Mutating a nanobody against an archaeal PadR family regulator

The target is a PadR family transcriptional regulator from Archaea: MFNEGKEKPLRRLKRKTTVENLWIYILKLLSEKPMYAYQLNRDIRDRFGFEIGSVSAYIVLYKLKNSGYVDIEWRNEGRPRKYYRITGSGRRLLKEGRAYMKKLIKMLE

The starting nanobody, numbered sequentially along its chain like the target, is: QVQLVESGGGVVQAGGSLRLSCAASGSLSNYILMAWYRQAPGNVRRLVAAIFVDETDGNYEDSVRGRFTISRDNAENTVSLQMNSLKPEDTAIYYCNVVLDLGGRVSYRGSWGQGTQVTVSS

Co-folded model of the target and the binder:
Amino acid sequence: MFNEGKEKPLRRLKRKTTVENLWIYILKLLSEKPMYAYQLNRDIRDRFGFEIGSVSAYIVLYKLKNSGYVDIEWRNEGRPRKYYRITGSGRRLLKEGRAYMKKLIKMLE
Amino acid sequence: QVQLVESGGGVVQAGGSLRLSCAASGSLSNYILMAWYRQAPGNVRRLVAAIFVDETDGNYEDSVRGRFTISRDNAENTVSLQMNSLKPEDTAIYYCNVVLDLGGRVSYRGSWGQGTQVTVSS
């Protein structure tokens, strides 16, 4: 709380638009292909250049699944592995999220 | 606050098995996820396995997949980690923790406990 009050404005903006809104980055990755949770954790760092907690993707996936934005697809890779797949509702949310970010940038121009 | 106590560690030969247990001493009414972590000497604590409140199958780090099984007992508020085909590189202190859904916000509950030592000799 008080440490956040000492945070520089740009650093706060970066945090609020990345780790604290991880859902949009997860939906973006899942819009390209189904993925398992450990893969998402790694790919967030590699693709978008920011770090997340070891269970952060799991938590967000749970919430997205329960809200109908992703569902589960089991694949046999010698043994069953749980893959997450974006739904039609998830694709609409991703589109809406991107549109909102574009709107904010436009308003600041 | 929820207190979590790990048990079941010990010294075992490579190829052997151990079953770890994690008992909660408080209410877990709003948990989303229970997880096992491990910390080898000189390394950071890493996630090993996790299980969601509404699922019976776990999620695993690649190095333990097929050898470790996470399970939970909702009636006893416990989570277990069955570890088979143990290797020397599995040597670590093992910790459990939970993730809670507090009114739409996600938060860890409780502090890290002392853990339970697992030592796998060759």

Nothing here is measured in a lab; every structure and every outcome is a computed prediction.

What is the predicted effect on binding of changing the binder's Asp54 to Gly and Tyr108 to Phe? Negative. In CDR2, Gly54 gives up a salt bridge to the target's Lys65, while in CDR3, Phe108 rests against the target's Val55 as Tyr did. Either the lost charge or the lost hydroxyl could be responsible. The starting design remains the parent, the best design so far, on which the next round builds.

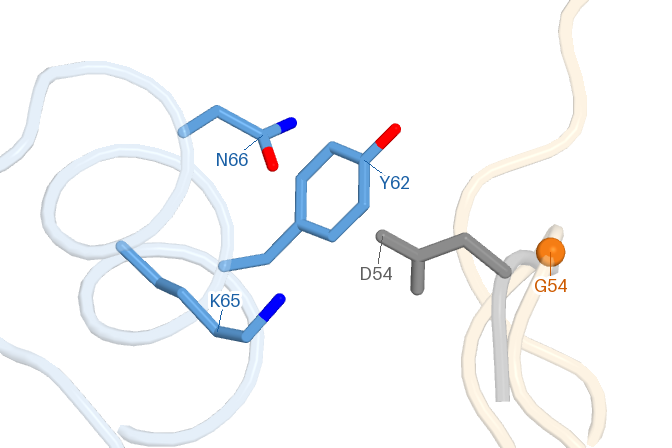
Asp54 to Gly near the target's Tyr62, Lys65 and Asn66, with the old side chain gray, the new one orange and target residues blue. In every panel, a dashed line is a polar contact in that particular model; only those that persist from model to model count as bonds in the text.

How does predicted affinity change with Phe52 to Tyr and Val99 to Lys? It holds about steady. Tyr52 in CDR2 stays against the target's Tyr58 and Tyr62 and adds a hydrogen bond to the Tyr58 backbone. Lys99 in CDR3 reaches target Val55 as well as Ile59, but the binder's Tyr108 leaves Val55. Gains and losses may cancel, and the parent stays.

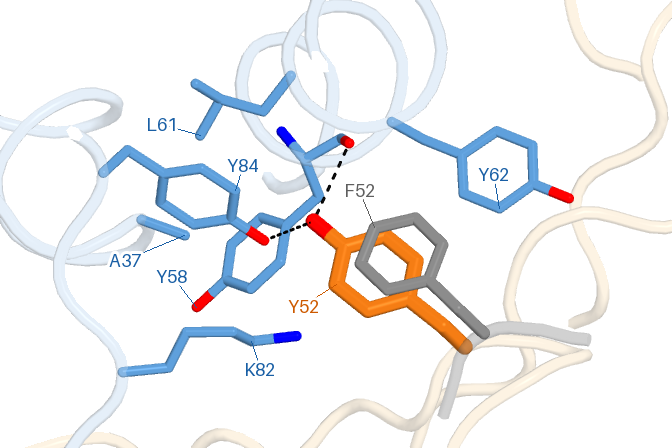
Phe52 to Tyr, with target residues including Tyr58, Leu61 and Tyr62.

If we introduce Leu33 to Ala and Asp57 to Trp, should we expect the binder to improve? No, expect a decline. Ala33 in CDR1 loses leucine's contact with the target's Val55, probably because it is too short. Trp57 in CDR2 leaves target Trp74 and only grazes Lys82. The binder shifts, its Asp54 loses the salt bridge to target Lys65, and neither mutation is kept.

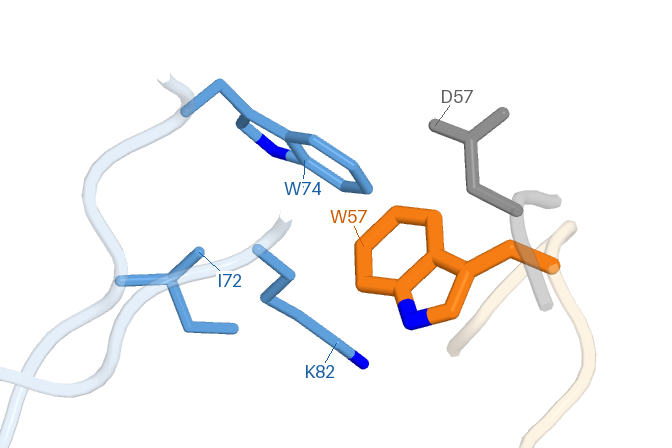
Asp57 to Trp beside the target's Ile72, Trp74 and Lys82.

Is the CDR2 pair Asp57 to Met and Asn59 to Gly bad news for binding? Yes, predicted binding suffers. In the parent, Asp57 lies against the target's Trp74 and Asn59 against its Tyr58. The variant cannot be placed reliably, so its contacts are unknown, though glycine has no side chain to offer Tyr58. The pair is dropped.

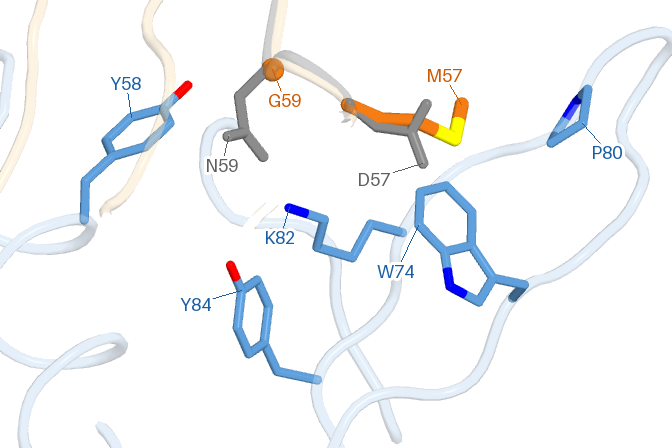
Asp57 to Met and Asn59 to Gly, overlaid on the parent's pose near target Tyr58 and Trp74.

Where does the CDR3 pair Val99 to Asn and Arg105 to Trp belong: stronger binder, weaker binder or no change? Stronger binder, as predicted. Arg105 has no stable contact, whereas Trp105 lies across Lys63, Leu64 and Ser67 on a target helix. Asn99 only brushes target Val55 and Ile59, while the binder's Ile32 and Leu33 pick up Ile59. A broad ring covering nonpolar surface is a plausible source of the gain, though the mutations are not tested apart. Both enter the new parent.

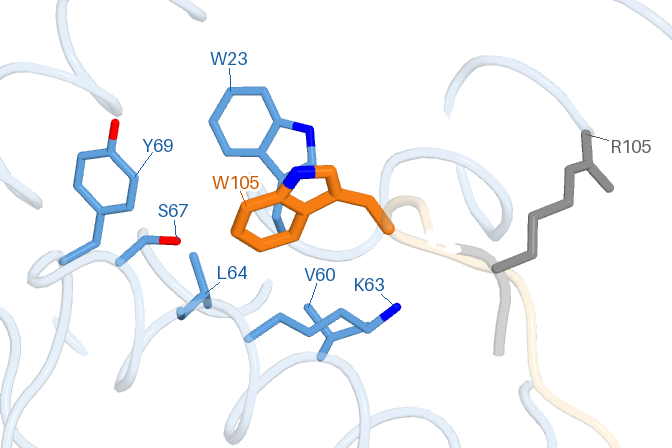
Arg105 to Trp by target Lys63, Leu64, Ser67 and Tyr69, with the old binder overlaid on the new pose.

What effect are Val53 to Ser and Glu55 to Ile, both in CDR2, predicted to have on binding? A strongly negative one. The parent's Val53 touches the target's Tyr62, and its Glu55 forms salt bridges with target Lys65 and Lys82. No dependable pose emerges for the variant. Removing an acid from between two lysines may be costly, as may making a nonpolar contact polar. The parent is unchanged.

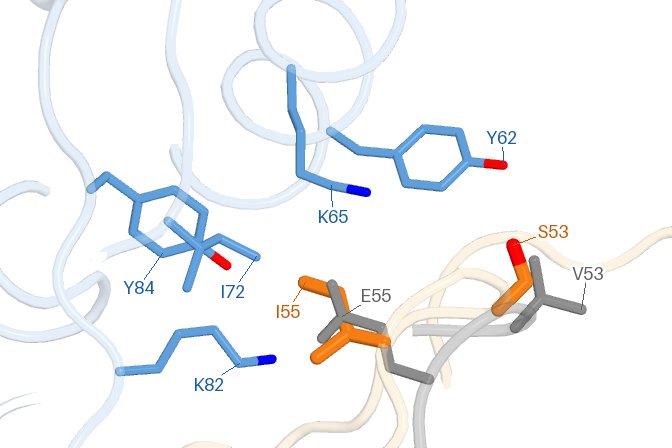
Glu55 to Ile and Val53 to Ser, overlaid on the parent's pose near target Tyr62, Lys65 and Lys82.

What happens to predicted affinity with Leu33 to Lys and Tyr108 to Glu? It falls sharply. The parent's Leu33 sits against the target's Val55, Tyr58 and Ile59, and its Tyr108 covers Val55 and Ile59 and hydrogen bonds to Ser56. The variant's placement is uncertain, but burying charges on this largely nonpolar patch would probably be expensive. Both are discarded.

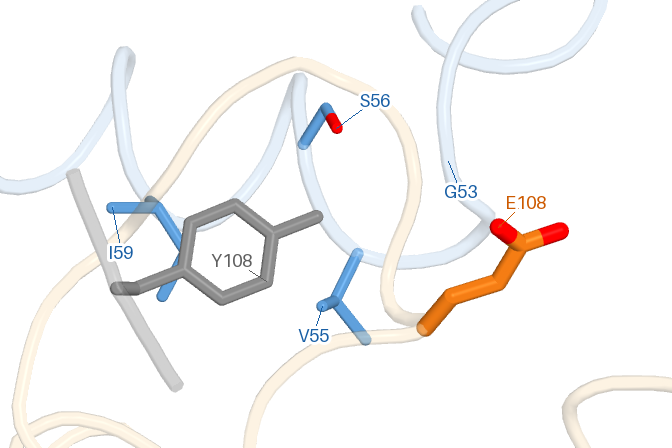
Tyr108 to Glu, overlaid on the parent's pose near target Val55, Ser56 and Ile59.

Should we expect an improvement from Ile32 to Leu and Asn59 to Trp? No, a decline is predicted. Leu32 in CDR1 keeps the contacts with target Ile59 and Tyr62. Trp59 still meets target Tyr58 but loses Ala37, and the binder's Leu33 and Ala50 both come away from Tyr58. The large ring may crowd its neighbours off that tyrosine. The parent stays.

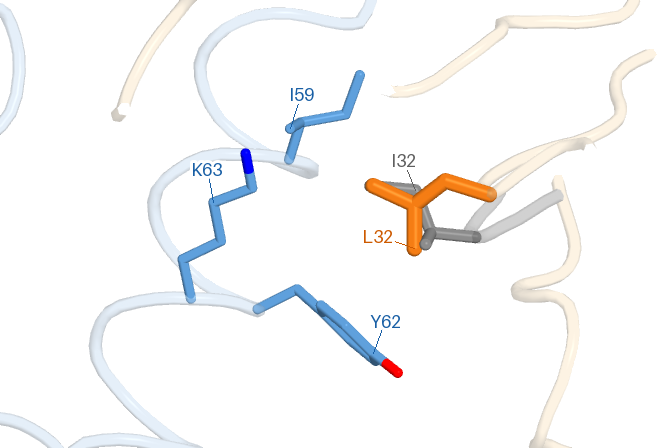
Ile32 to Leu beside the target's Ile59, Tyr62 and Lys63.

Do Asp57 to Glu and Val106 to Ile spell trouble for binding? Yes, predicted binding suffers badly. The parent's Asp57 touches target Trp74, and its Val106 in CDR3 touches target Glu20. Each mutation adds just one carbon, yet the variant has no trustworthy pose. The contacts do not explain so large a drop, and neither mutation is kept.

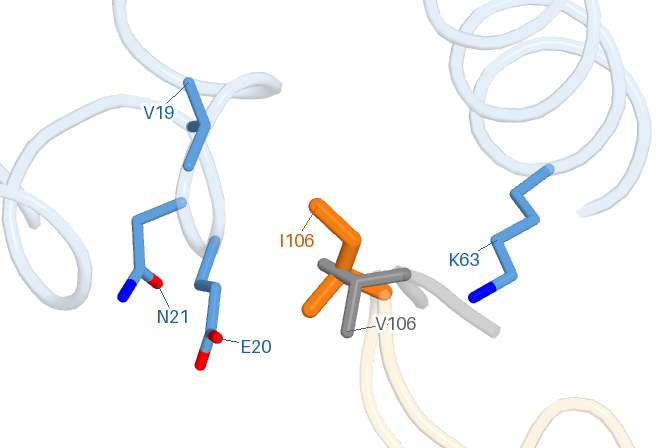
Val106 to Ile near the target's Val19, Glu20, Asn21 and Lys63.

Do Leu33 to Gly and Gly104 to Leu make a stronger binder, a weaker one or no difference? A much weaker one, by prediction. Gly33 loses the contacts with target Val55, Tyr58 and Ile59. Leu104 in CDR3 loses glycine's backbone hydrogen bond to target Lys63 and merely skims Glu20, Asn21 and Lys63. The binder adopts a different pose, perhaps because two anchors go at once. The parent stands.

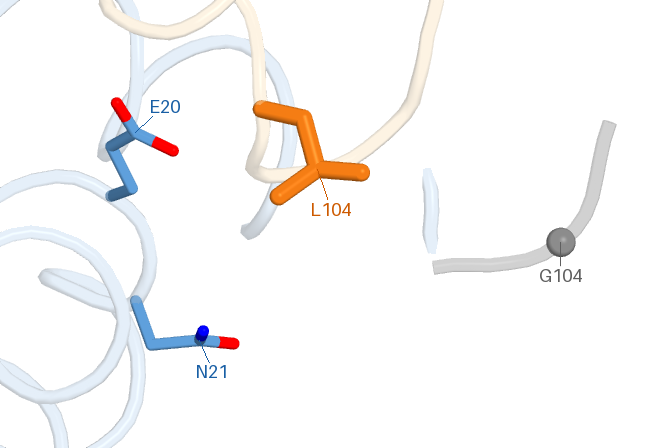
Gly104 to Leu by target Glu20 and Asn21, with the old binder overlaid on the new pose.

How are Asp54 to Gly and Val106 to Ala predicted to affect binding? Neutrally. Gly54 again loses the salt bridge to target Lys65, while Ala106 still touches target Glu20, and the binder's Val53 gains a backbone hydrogen bond to target Tyr62. The bridge seems dispensable here. That casts some suspicion on Tyr108 to Phe in the first round, although the parent there is different. Neither mutation is carried forward.

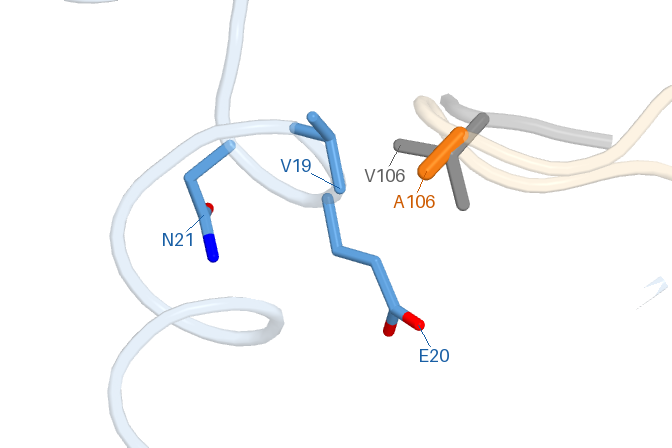
Val106 to Ala beside the target's Val19, Glu20 and Asn21.

How does predicted affinity respond to Asn59 to Asp and Val106 to Trp? It rises. Asp59 stays against target Tyr58, now hydrogen bonding to it and to the backbone of target Tyr38. Trp106 touches target Glu20 as valine did. The binder's Leu47 gains target Tyr38 and its Trp105 gains Tyr69, while both salt bridges to Lys65 disappear. A carboxylate accepts hydrogen bonds well and may anchor this edge, but the larger ring could also contribute. Both join the new parent.

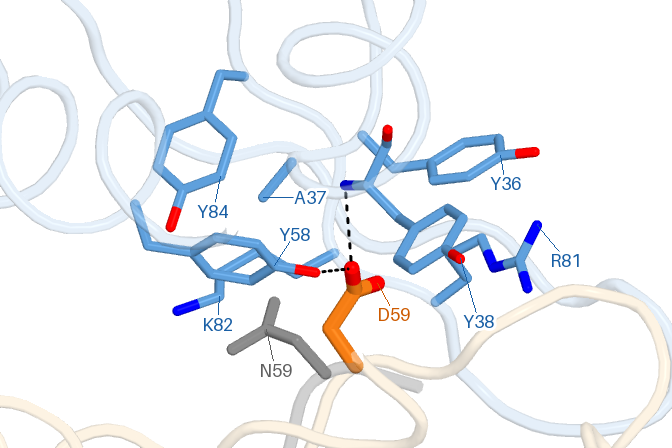
Asn59 to Asp, with target residues including Ala37, Tyr38 and Tyr58.

If we make Ala50 to Val and Phe52 to Leu in CDR2, is a better binder expected? No, expect no meaningful change. Val50 keeps the contact with target Tyr58, while Leu52 retains Tyr62 but loses Tyr58. The binder's Asp54 regains its bridge to target Lys65, and its Asp59 loses the bond to target Tyr38. These positions seem to tolerate some exchange of nonpolar bulk. The parent stays.

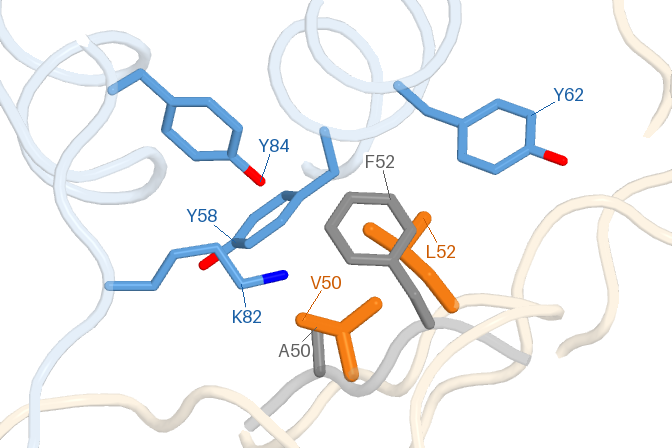
Phe52 to Leu and Ala50 to Val near the target's Tyr58 and Tyr62.

Are Leu33 to Phe and Ser107 to Gln bad news for binding? Yes, it is predicted to weaken. Phe33 meets the same target residues as leucine, Val55, Tyr58 and Ile59, and Gln107 in CDR3 loses serine's faint contact with target Lys63. The binder's framework Leu47 leaves target Val55, and its Asp59 loses the bond to target Tyr38, so the ring may be unsettling nearby contacts. The pair is set aside.

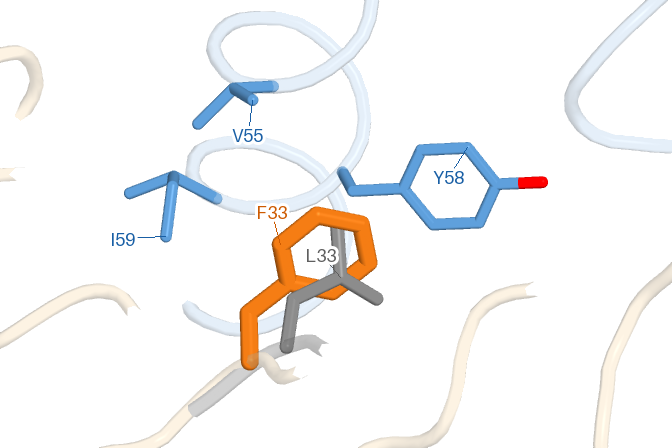
Leu33 to Phe against the target's Val55, Tyr58 and Ile59.

Which bin fits Asp59 to Gly with Ser107 to Arg: stronger, weaker or unchanged? Far weaker, in the prediction. Gly59 loses the hydrogen bonds to target Tyr38 and Tyr58, and Arg107 finds no lasting partner. The binder shifts, pulling its Leu33 off target Val55 and Tyr58. Both variants with Gly59 decline, which suggests that a side chain matters here. The parent is retained.

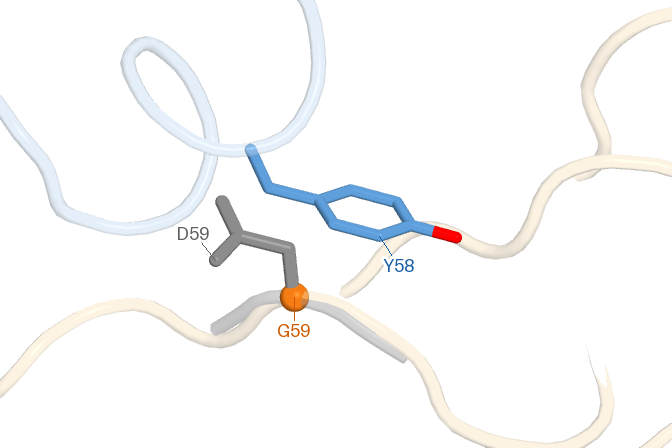
Asp59 to Gly by target Tyr58, with the old binder overlaid on the new pose.

What is the predicted effect of Leu33 to Tyr and Gly104 to Ala on binding? Strongly negative. Tyr33 still contacts target Val55, Tyr58 and Ile59, and Ala104 keeps the backbone hydrogen bond to target Lys63. However, the binder's Leu47 loses target Tyr38 and Val55. An aromatic ring at 33 may again be too bulky, or the loop may need glycine's flexibility; the contacts do little to explain the size of the fall. Neither is kept.

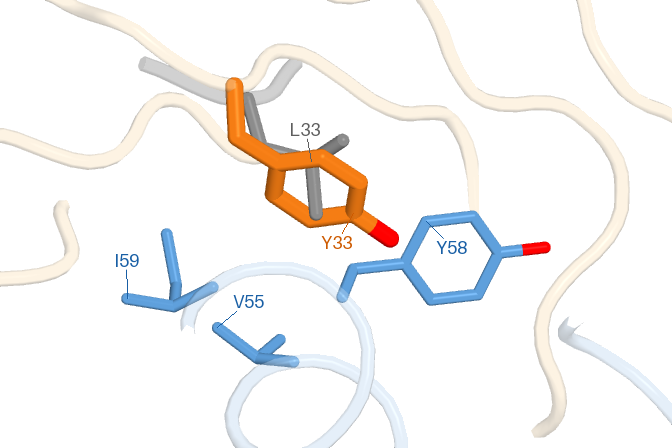
Leu33 to Tyr against the target's Val55, Tyr58 and Ile59.

How does predicted affinity move with Asp54 to Glu and Asp57 to Leu? It stays about level. Glu54 loses aspartate's contact with target Tyr62, while Leu57 keeps target Trp74 and adds Pro80. Leucine suits those nonpolar rings chemically, so a gain may be offsetting a loss. Position 57 apparently does not need a charge. The parent remains.

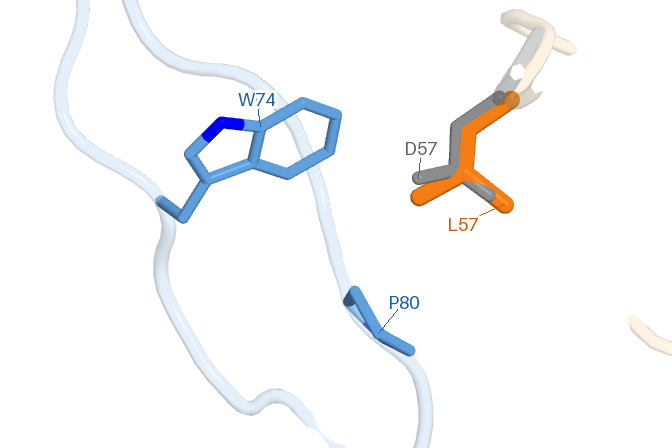
Asp57 to Leu beside the target's Trp74 and Pro80.

Should the binder be expected to improve with Leu33 to Arg and Trp105 to Ile? No, expect a steep decline. The parent's Leu33 covers target Val55, Tyr58 and Ile59, and its Trp105 spans target Lys63, Leu64, Ser67 and Tyr69. The variant cannot be positioned with confidence. Arginine probably suits the first patch poorly, and isoleucine may be too small for the second. Both are dropped.

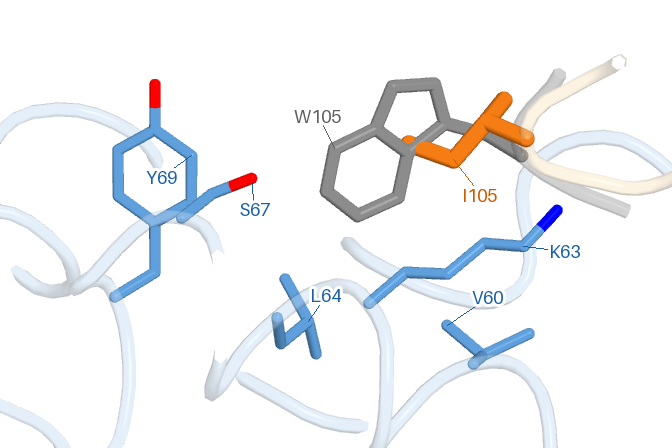
Trp105 to Ile, overlaid on the parent's pose near target Lys63, Leu64, Ser67 and Tyr69.

The best design overall carries Asn59 to Asp, Val99 to Asn, Arg105 to Trp and Val106 to Trp. It is predicted to bind far better than the start, with moderate confidence in the modelled interface. Its sequence is: QVQLVESGGGVVQAGGSLRLSCAASGSLSNYILMAWYRQAPGNVRRLVAAIFVDETDGDYEDSVRGRFTISRDNAENTVSLQMNSLKPEDTAIYYCNVNLDLGGWWSYRGSWGQGTQVTVSS

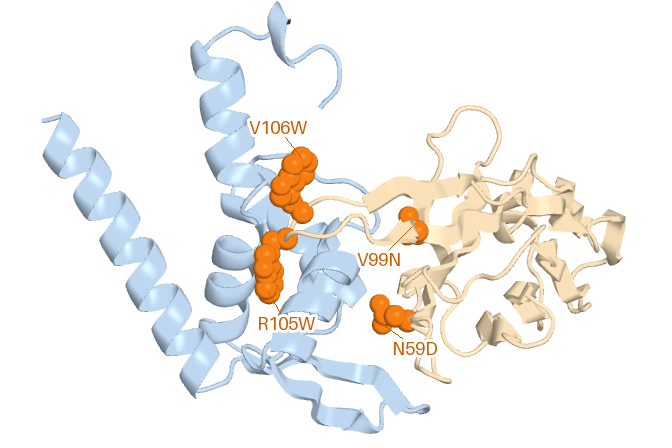
The final complex, with the target pale blue, the binder pale orange and side chains that differ from the start as orange spheres.

What does this target want from a binder? The predictions favor nonpolar cover over its Val55, Tyr58, Ile59 and Tyr62, supplied by the binder's Ile32, Leu33, Leu47, Phe52 and Tyr108, whose hydroxyl can also bond to target Ser56. They favor a broad aromatic ring at binder position 105 over target Lys63, Leu64, Ser67 and Tyr69, and a compact hydrogen bond acceptor, Asp59, facing target Tyr38 and Tyr58. Around these, the binder's Glu55, Asp62 and Asp101 pair with target Lys82, Arg81 and Lys63 respectively. Salt bridges to target Lys65 appear optional, and binder positions 50, 52, 54, 57 and 106 accept some substitutions.

The predictions argue against replacing the binder's Leu33, since smaller, charged and aromatic residues all appear there only in poorer designs. They also disfavor Gly or Trp at binder position 59, a side chain at 104, shrinking Trp105, and removing the charge at 55 or adding one at 108. Because every round changes two residues, these preferences remain inferences about any single position.